Researcher: The target is a DUF1330 domain-containing protein from Actinomycetes: MTAYAVAHLHDVDVNAEIVEYLRRIDGTLAPFGGKFIVHGGRQQVVEGPANGSVIVIEFPDYAAAQAWYASPEYQDILPLRTDNAVGVAVLADHCGGDHVATDVLPAALLGD

The starting design is a 66-residue minibinder: MPVYAKKYRDSERNRYEYELYYDYGDGSYDTYINRVYVSGDFSEDEQNAIIDKALAQYSDNPYRVD

Predicted structure:
């Protein structure tokens, strides 16, 4: 099942290092099947204080996302971003095709 | 919704700081969106293109008030 790298970046310092990161990142993603699905498009703050840009990269599975992040090729360019942007980045797995919101609760709580 | 940027100079790091806001225009407080720095090492045309692209992400009708 697909997995995702999700980042929420703010205070980005657009400089030569960020430009280099952006030029090289697609090359680091390709061996692991990673593809941008949210990057630089429209977004709207609908709740709470705005927190910068949302980025989402889709991978074929969670292991591929983990292998990409840990790869020497990605790790080599990572400081170009982390030195020049503030935020969080997480790797997250698919919840499954039949997921409902209450599945995150213990079954004993829900009764039927 | 209009979006505007407040521009500041950061001479120590040779860059410009842009604070982006939604402008509600109805007397309410504007909502802070993000801060973007743009290196002074880029040409003025490049700097303007960078911030214009950032503003376009948030609004079809961005306005510069600074």
């Amino acid at each position: 099942m697909t997995a995702y790298a999700v980042a929420h970046l703010h205070d980005v310092d657009v400089n030569a290092e960020i430009v280099e990161y952006l030029r090289r990142i697609d090359g680091t993603l390709a061996p692991f099947g990673g593809k941008f699905i949210v990057h630089g498009g429209r977004q709207q703050v609908v709740e709470g204080p705005a927190n910068g840009s949302v980025i989402v990269i889709e991978f074929p599975d969670y292991a591929a996302a983990q292998a990409w992040y840990a790869s020497p090729e990605y790790q080599d360019i990572l400081p170009l971003r982390t030195d020049n942007a503030v935020g969080v980045a997480v790797l997250a797995d698919h919840c499954g095709g039949d997921h409902v919101a209450t599945d995150v609760l213990p079954a004993a709580l829900l009764g039927d | 919704m209009p979006v505007y940027a407040k521009k500041y100079r950061d001479s120590e790091r040779n860059r410009y700081e842009y604070e982006l806001y939604y402008d509600y225009g109805d007397g309410s407080y504007d909502t802070y969106i993000n801060r973007v720095y743009v290196s002074g090492d880029f040409s003025e045309d490049e700097q303007n293109a960078i911030i214009d692209k950032a503003l376009a992400q948030y609004s079809d009708n961005p306005y510069r008030v600074d």

How does it sit?

Modeller: Every structure and outcome here is computed, and none rests on a binding measurement. The binder's third strand pairs with target residues D11 to V14, using the backbones of R35, Y37 and S39. Binder R15 and R35 form salt bridges with target D13 and D11, while F42 and I50 cover target V14. Binder Y22, Q57 and Y58 meet the target's G40 to V45 stretch.

Researcher: The first trial is R15Y+Y58G. Is it a stronger binder than the start, our template?

Modeller: No, it is predicted to be far weaker, with no reliable placement on the target. Tyrosine cannot replace the second strand's salt bridge to target D13. Glycine removes the helix ring lying against target Q43 and may loosen the helix. Either could be responsible.

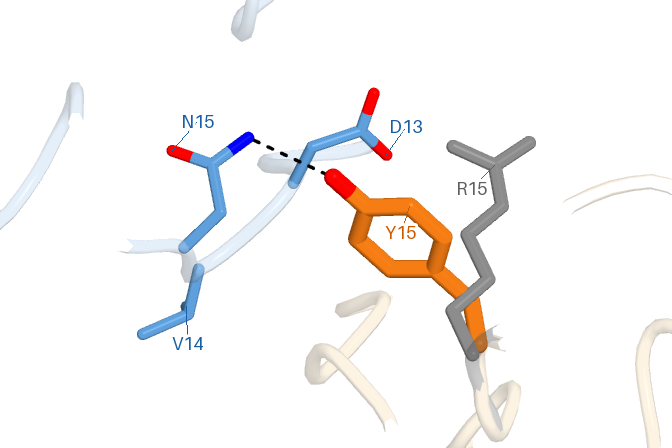
R15Y near target D13, V14 and N15, with the old side chain gray, the new one orange and target residues blue. The close-ups each come from a single predicted structure, whose polar contacts are dashed; the text follows the consensus of the predictions, so the two can differ.

Researcher: Does Y22S weaken or strengthen the association?

Modeller: Neither, by prediction. Serine gives up tyrosine's packing and backbone hydrogen bond at target V45, while binder Y32 gains contact with target N51. This second-strand tyrosine seems dispensable, so we keep the template.

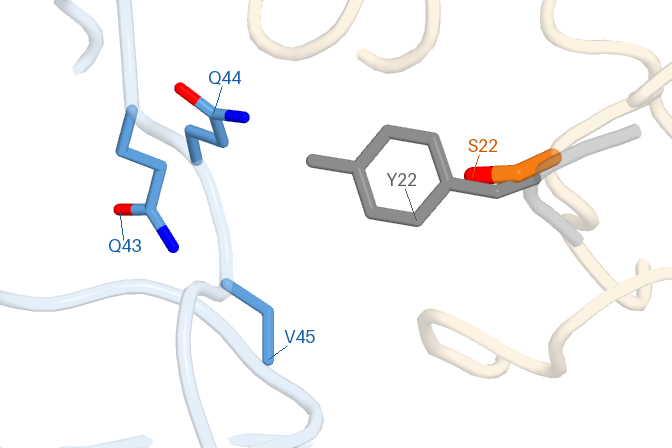
Y22S beside target Q43, Q44 and V45.

Researcher: Where does F42E+Q57R stand against the template?

Modeller: Far behind in predicted binding, without a dependable pose. Glutamate puts charge where the loop's phenylalanine covered target V14, N15 and V19. Arginine may be too long for the helix glutamine's hydrogen bonds to target G41 and Q43.

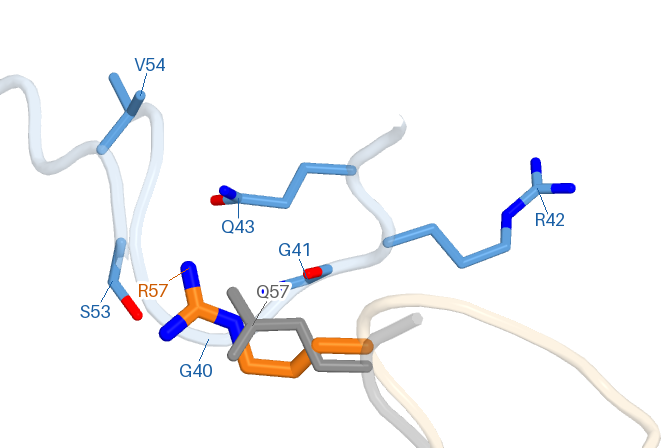
Q57R, laid onto the earlier design's pose, near target G40 to Q43 and S53.

Researcher: Is F42V alone a stronger binder?

Modeller: No, it is modelled as far weaker, and its position is uncertain. Valine is still hydrophobic, but probably too short to cover target V14 and V19 as the ring does.

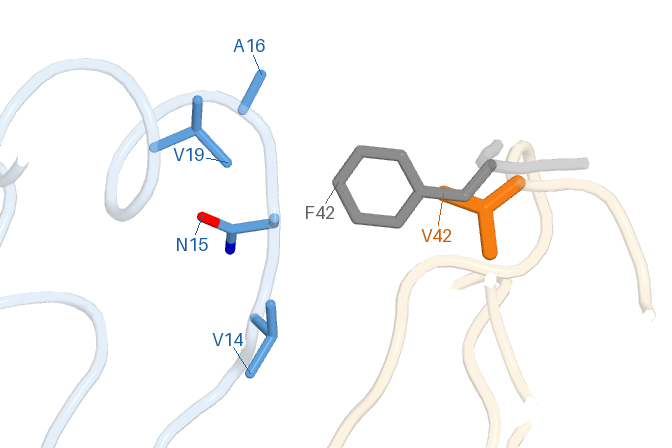
F42V near target V14, N15, A16 and V19.

Researcher: Does Y22V+Q57T strengthen or weaken binding?

Modeller: The prediction is that it weakens it. Valine loses target V45, which binder I33 now touches. Threonine keeps backbone pairing and packing with target Q43, but loses G40, G41 and the other hydrogen bond to Q43. Since Y22S was tolerated, I suspect the shortening at 57.

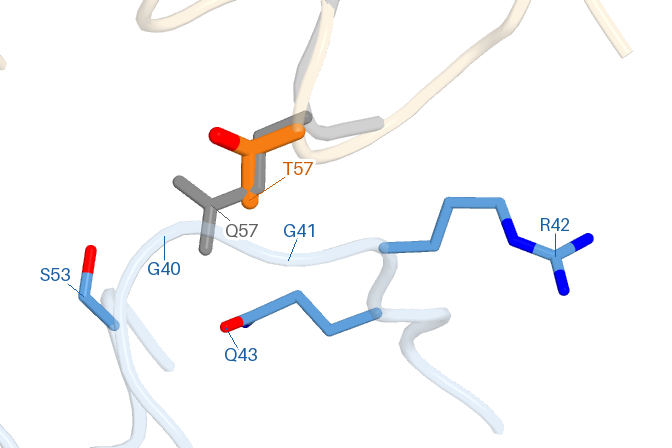
Q57T near target G40 to Q43 and S53.

Researcher: How does T31E+Y58W rank?

Modeller: Ahead in predicted binding, and it becomes the template. Position 31, on the third strand, makes no lasting target contact either way. The larger tryptophan keeps target Q43 and also reaches G52, a plausible but unisolated cause. Binder Y32 gains target N51, and N61 gains Q43 and Q44, while Y22 loses its hydrogen bond and Q57 its packing against Q43.

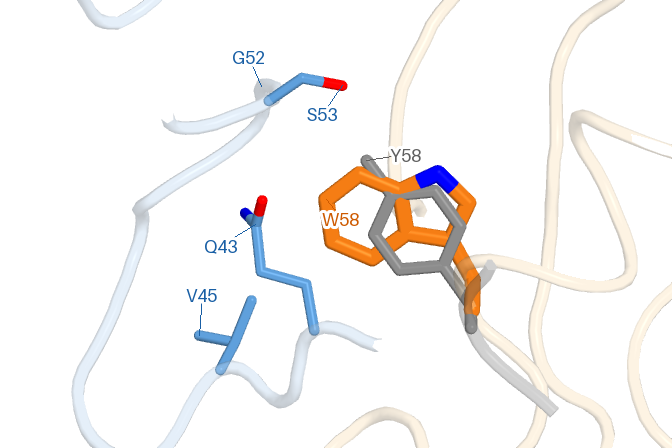
Y58W near target Q43, V45, G52 and S53.

Researcher: Is Y37E stronger than this template?

Modeller: No, it is computed to be far weaker, with no trustworthy pose. The tyrosine lay across target D11 and D13 while its backbone paired with V12 and V14. Glutamate removes the ring and is probably repelled by those aspartates.

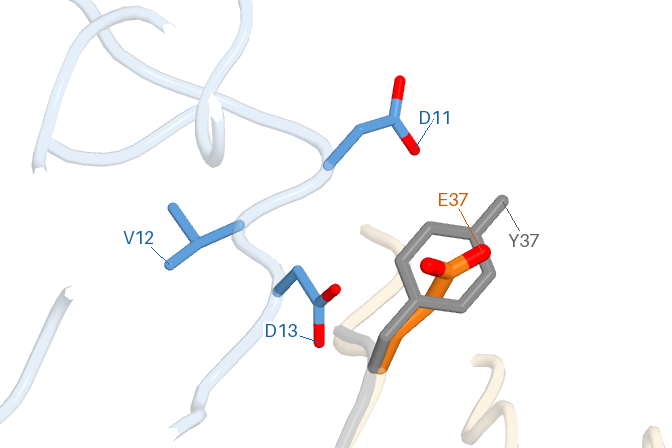
Y37E beside target D11, V12 and D13.

Researcher: What does N34D+V36N do to the association?

Modeller: It is expected to weaken it. Position 34 trades target H10 and D11 for a hydrogen bond to G52's backbone. Valine 36 only grazed target V12 and V14; asparagine hydrogen-bonds to the D11 and V12 backbone. Binder R35 loses its packing with D11, and Q57 a bond to target S53. The new bonds may not repay burying polar groups.

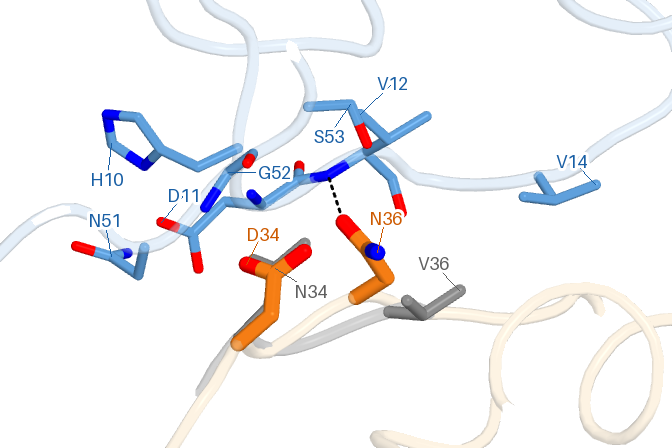
N34D+V36N near target H10, D11, V12, V14 and G52.

Researcher: Where does G40A land?

Modeller: Ahead, by prediction, so it joins the template. The contacts don't explain this: neither residue holds the target, and binder N61 loses its contacts with target Q43 to V45. Alanine might stiffen the loop between S39 and F42.

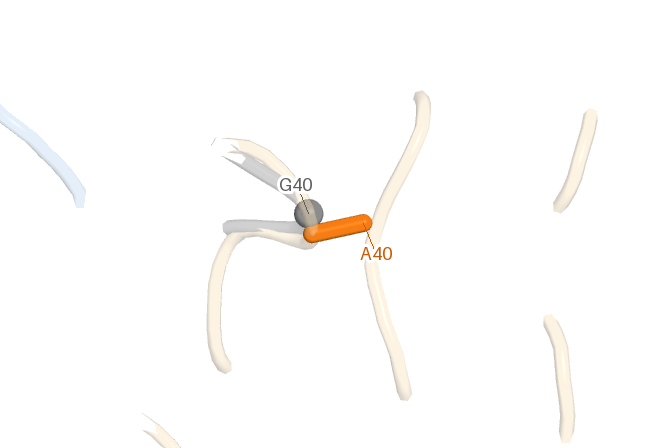
G40A, with no target residue close enough to draw.

Researcher: Is S39R a stronger binder?

Modeller: No, predicted binding is far weaker and no pose is convincing. Serine closes the third strand, pairing with target V14 and tucking against N15. Arginine has the same backbone, so its bulk or charge is the likely problem.

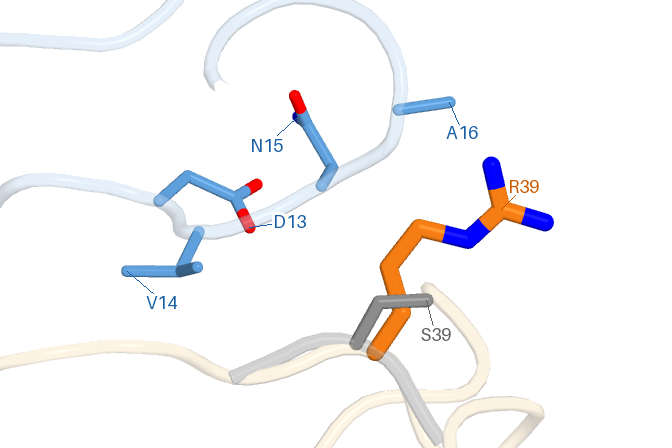
S39R near target D13 to A16.

Researcher: Does R15Y+Q57W weaken or strengthen binding?

Modeller: It weakens it greatly in the model, leaving the placement uncertain. Tyrosine again forfeits the bridge to target D13, and tryptophan is unlikely to reproduce glutamine's hydrogen bonds to target G41, Q43 and S53. Both R15Y variants fare badly, but neither isolates it.

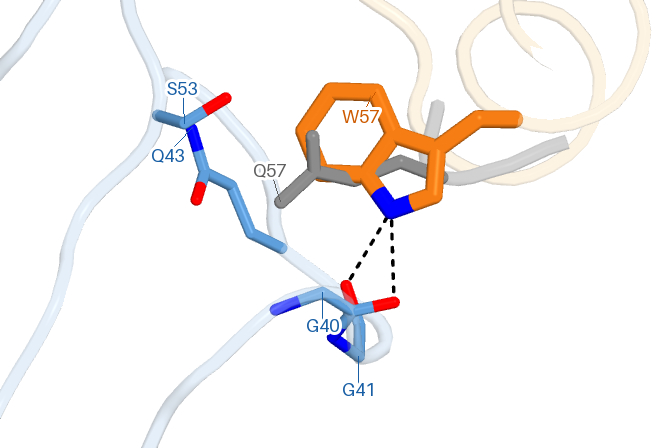
Q57W near target G40, G41, Q43 and S53.

Researcher: Where does N34H stand?

Modeller: Level with the template in predicted binding, and it is not kept. Histidine stays against target G52, leaves H10, and moves the hydrogen bond from D11's backbone to N51's. Binder R35's packing with D11 and Q57's bond to S53 lapse. This position appears adaptable.

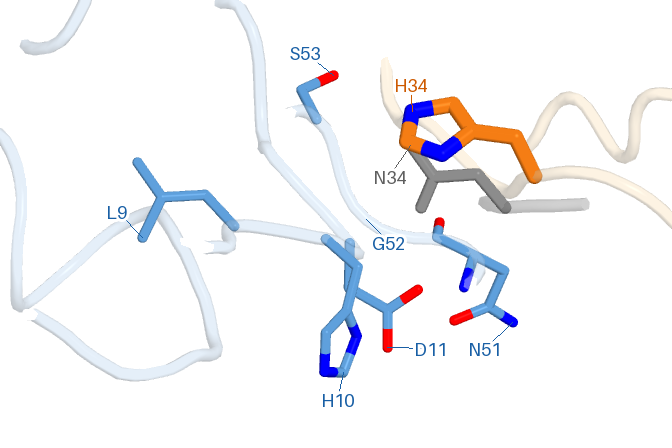
N34H near target H10, D11, N51 and G52.

Researcher: Is R35H+I50L stronger?

Modeller: No, it is predicted to be far weaker. Histidine keeps backbone pairing and packing with target D11 but loses the salt bridge, while leucine, in the helix, still touches target V14. The missing charge is the visible suspect, though leucine's different shape could contribute.

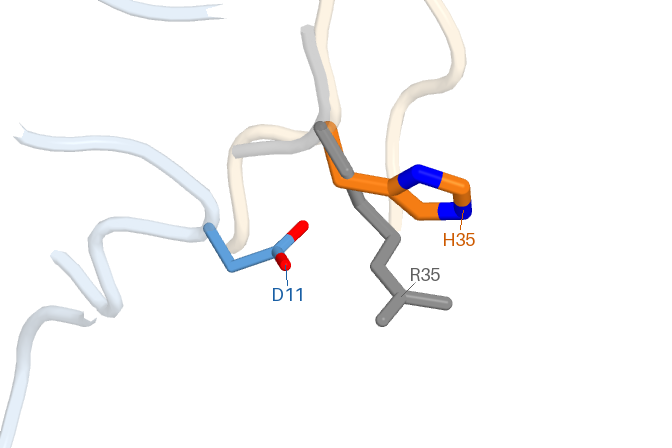
R35H beside target D11.

Researcher: Which way does Y22F+V38T move binding?

Modeller: The model has it weakening. Phenylalanine lacks the hydroxyl and loses target V45, but so did the tolerated Y22S. Threonine, on the third strand, skims target V14 just as valine did. Its added polarity may be unwelcome there, though the contacts don't settle it.

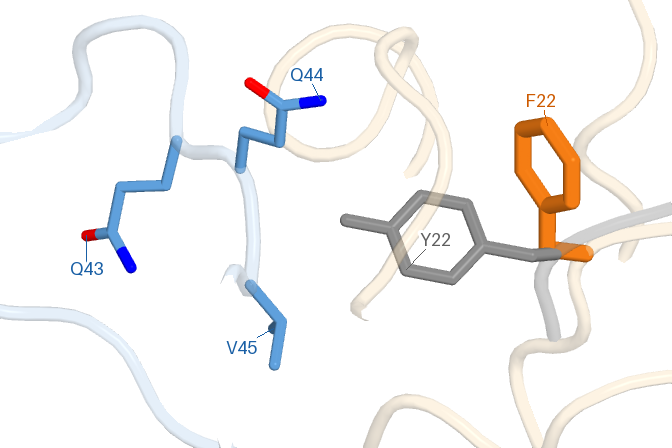
Y22F beside target Q43, Q44 and V45.

Researcher: How does R35E+F42Y compare?

Modeller: Far behind in predicted binding, with no credible pose. Glutamate turns attraction to target D11 into likely repulsion, and tyrosine adds a hydroxyl near the hydrophobic target V14 and V19. Their shares cannot be separated.

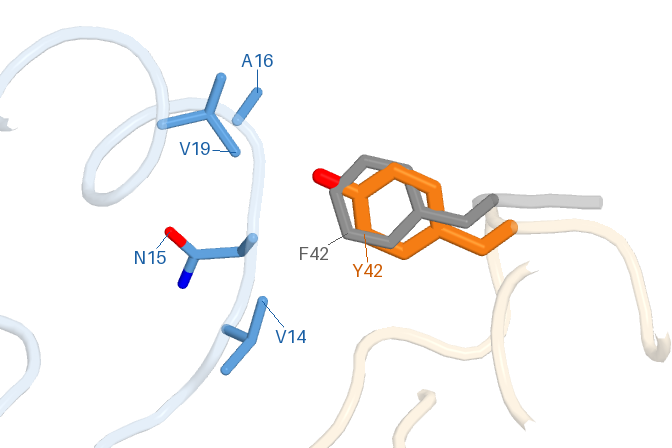
F42Y near target V14, N15, A16 and V19.

Researcher: Is N34D+P62Y a stronger binder?

Modeller: Yes, it is predicted to be stronger and becomes the template. Aspartate keeps asparagine's contacts with target H10, G52 and D11's backbone, despite sitting near D11's like charge. Position 62, on the fourth strand, has no persistent target contact before or after, so contacts don't explain the gain. N34D appeared in a weaker variant too, so its partner mutation or the surrounding sequence probably matters.

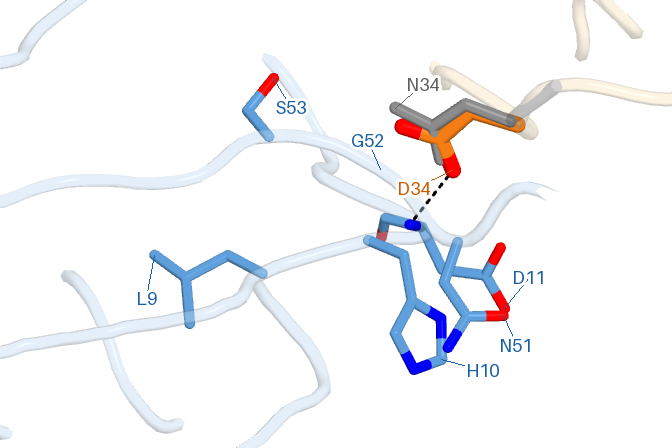
N34D near target H10, D11, N51 and G52.

Researcher: Which design is best overall?

Modeller: The one carrying T31E+N34D+G40A+Y58W+P62Y. Its predicted binding is far better than the start's, and its interface is modelled with confidence.

Its sequence is: MPVYAKKYRDSERNRYEYELYYDYGDGSYDEYIDRVYVSADFSEDEQNAIIDKALAQWSDNYYRVD

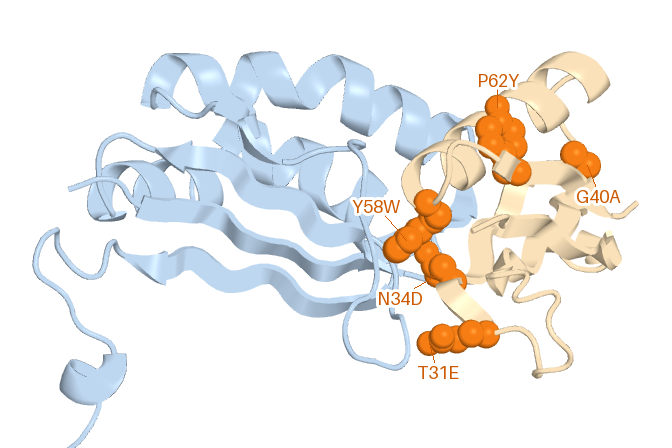
The final complex, with the target pale blue, the binder pale orange and side chains that differ from the start as orange spheres.

Researcher: What does this target want from a binder?

Modeller: The predictions favor a strand paired with target D11 to V14, with an aromatic ring at binder 37 and a small residue at 39. They favor phenylalanine at 42 by target V14, and alanine over glycine at 40.

Evidence from paired mutations also points to arginines at binder 15 and 35 facing the target's aspartates, and hydrophobic residues at 36, 38 and 50. It supports glutamine at 57 for hydrogen bonds around target Q43, and tryptophan at 58 reaching G52. Positions 22 and 34 allow some variation.

The changes to avoid, on these predictions, are acids at 35 or 37, bulk at 39, and a smaller or more polar side chain at 42.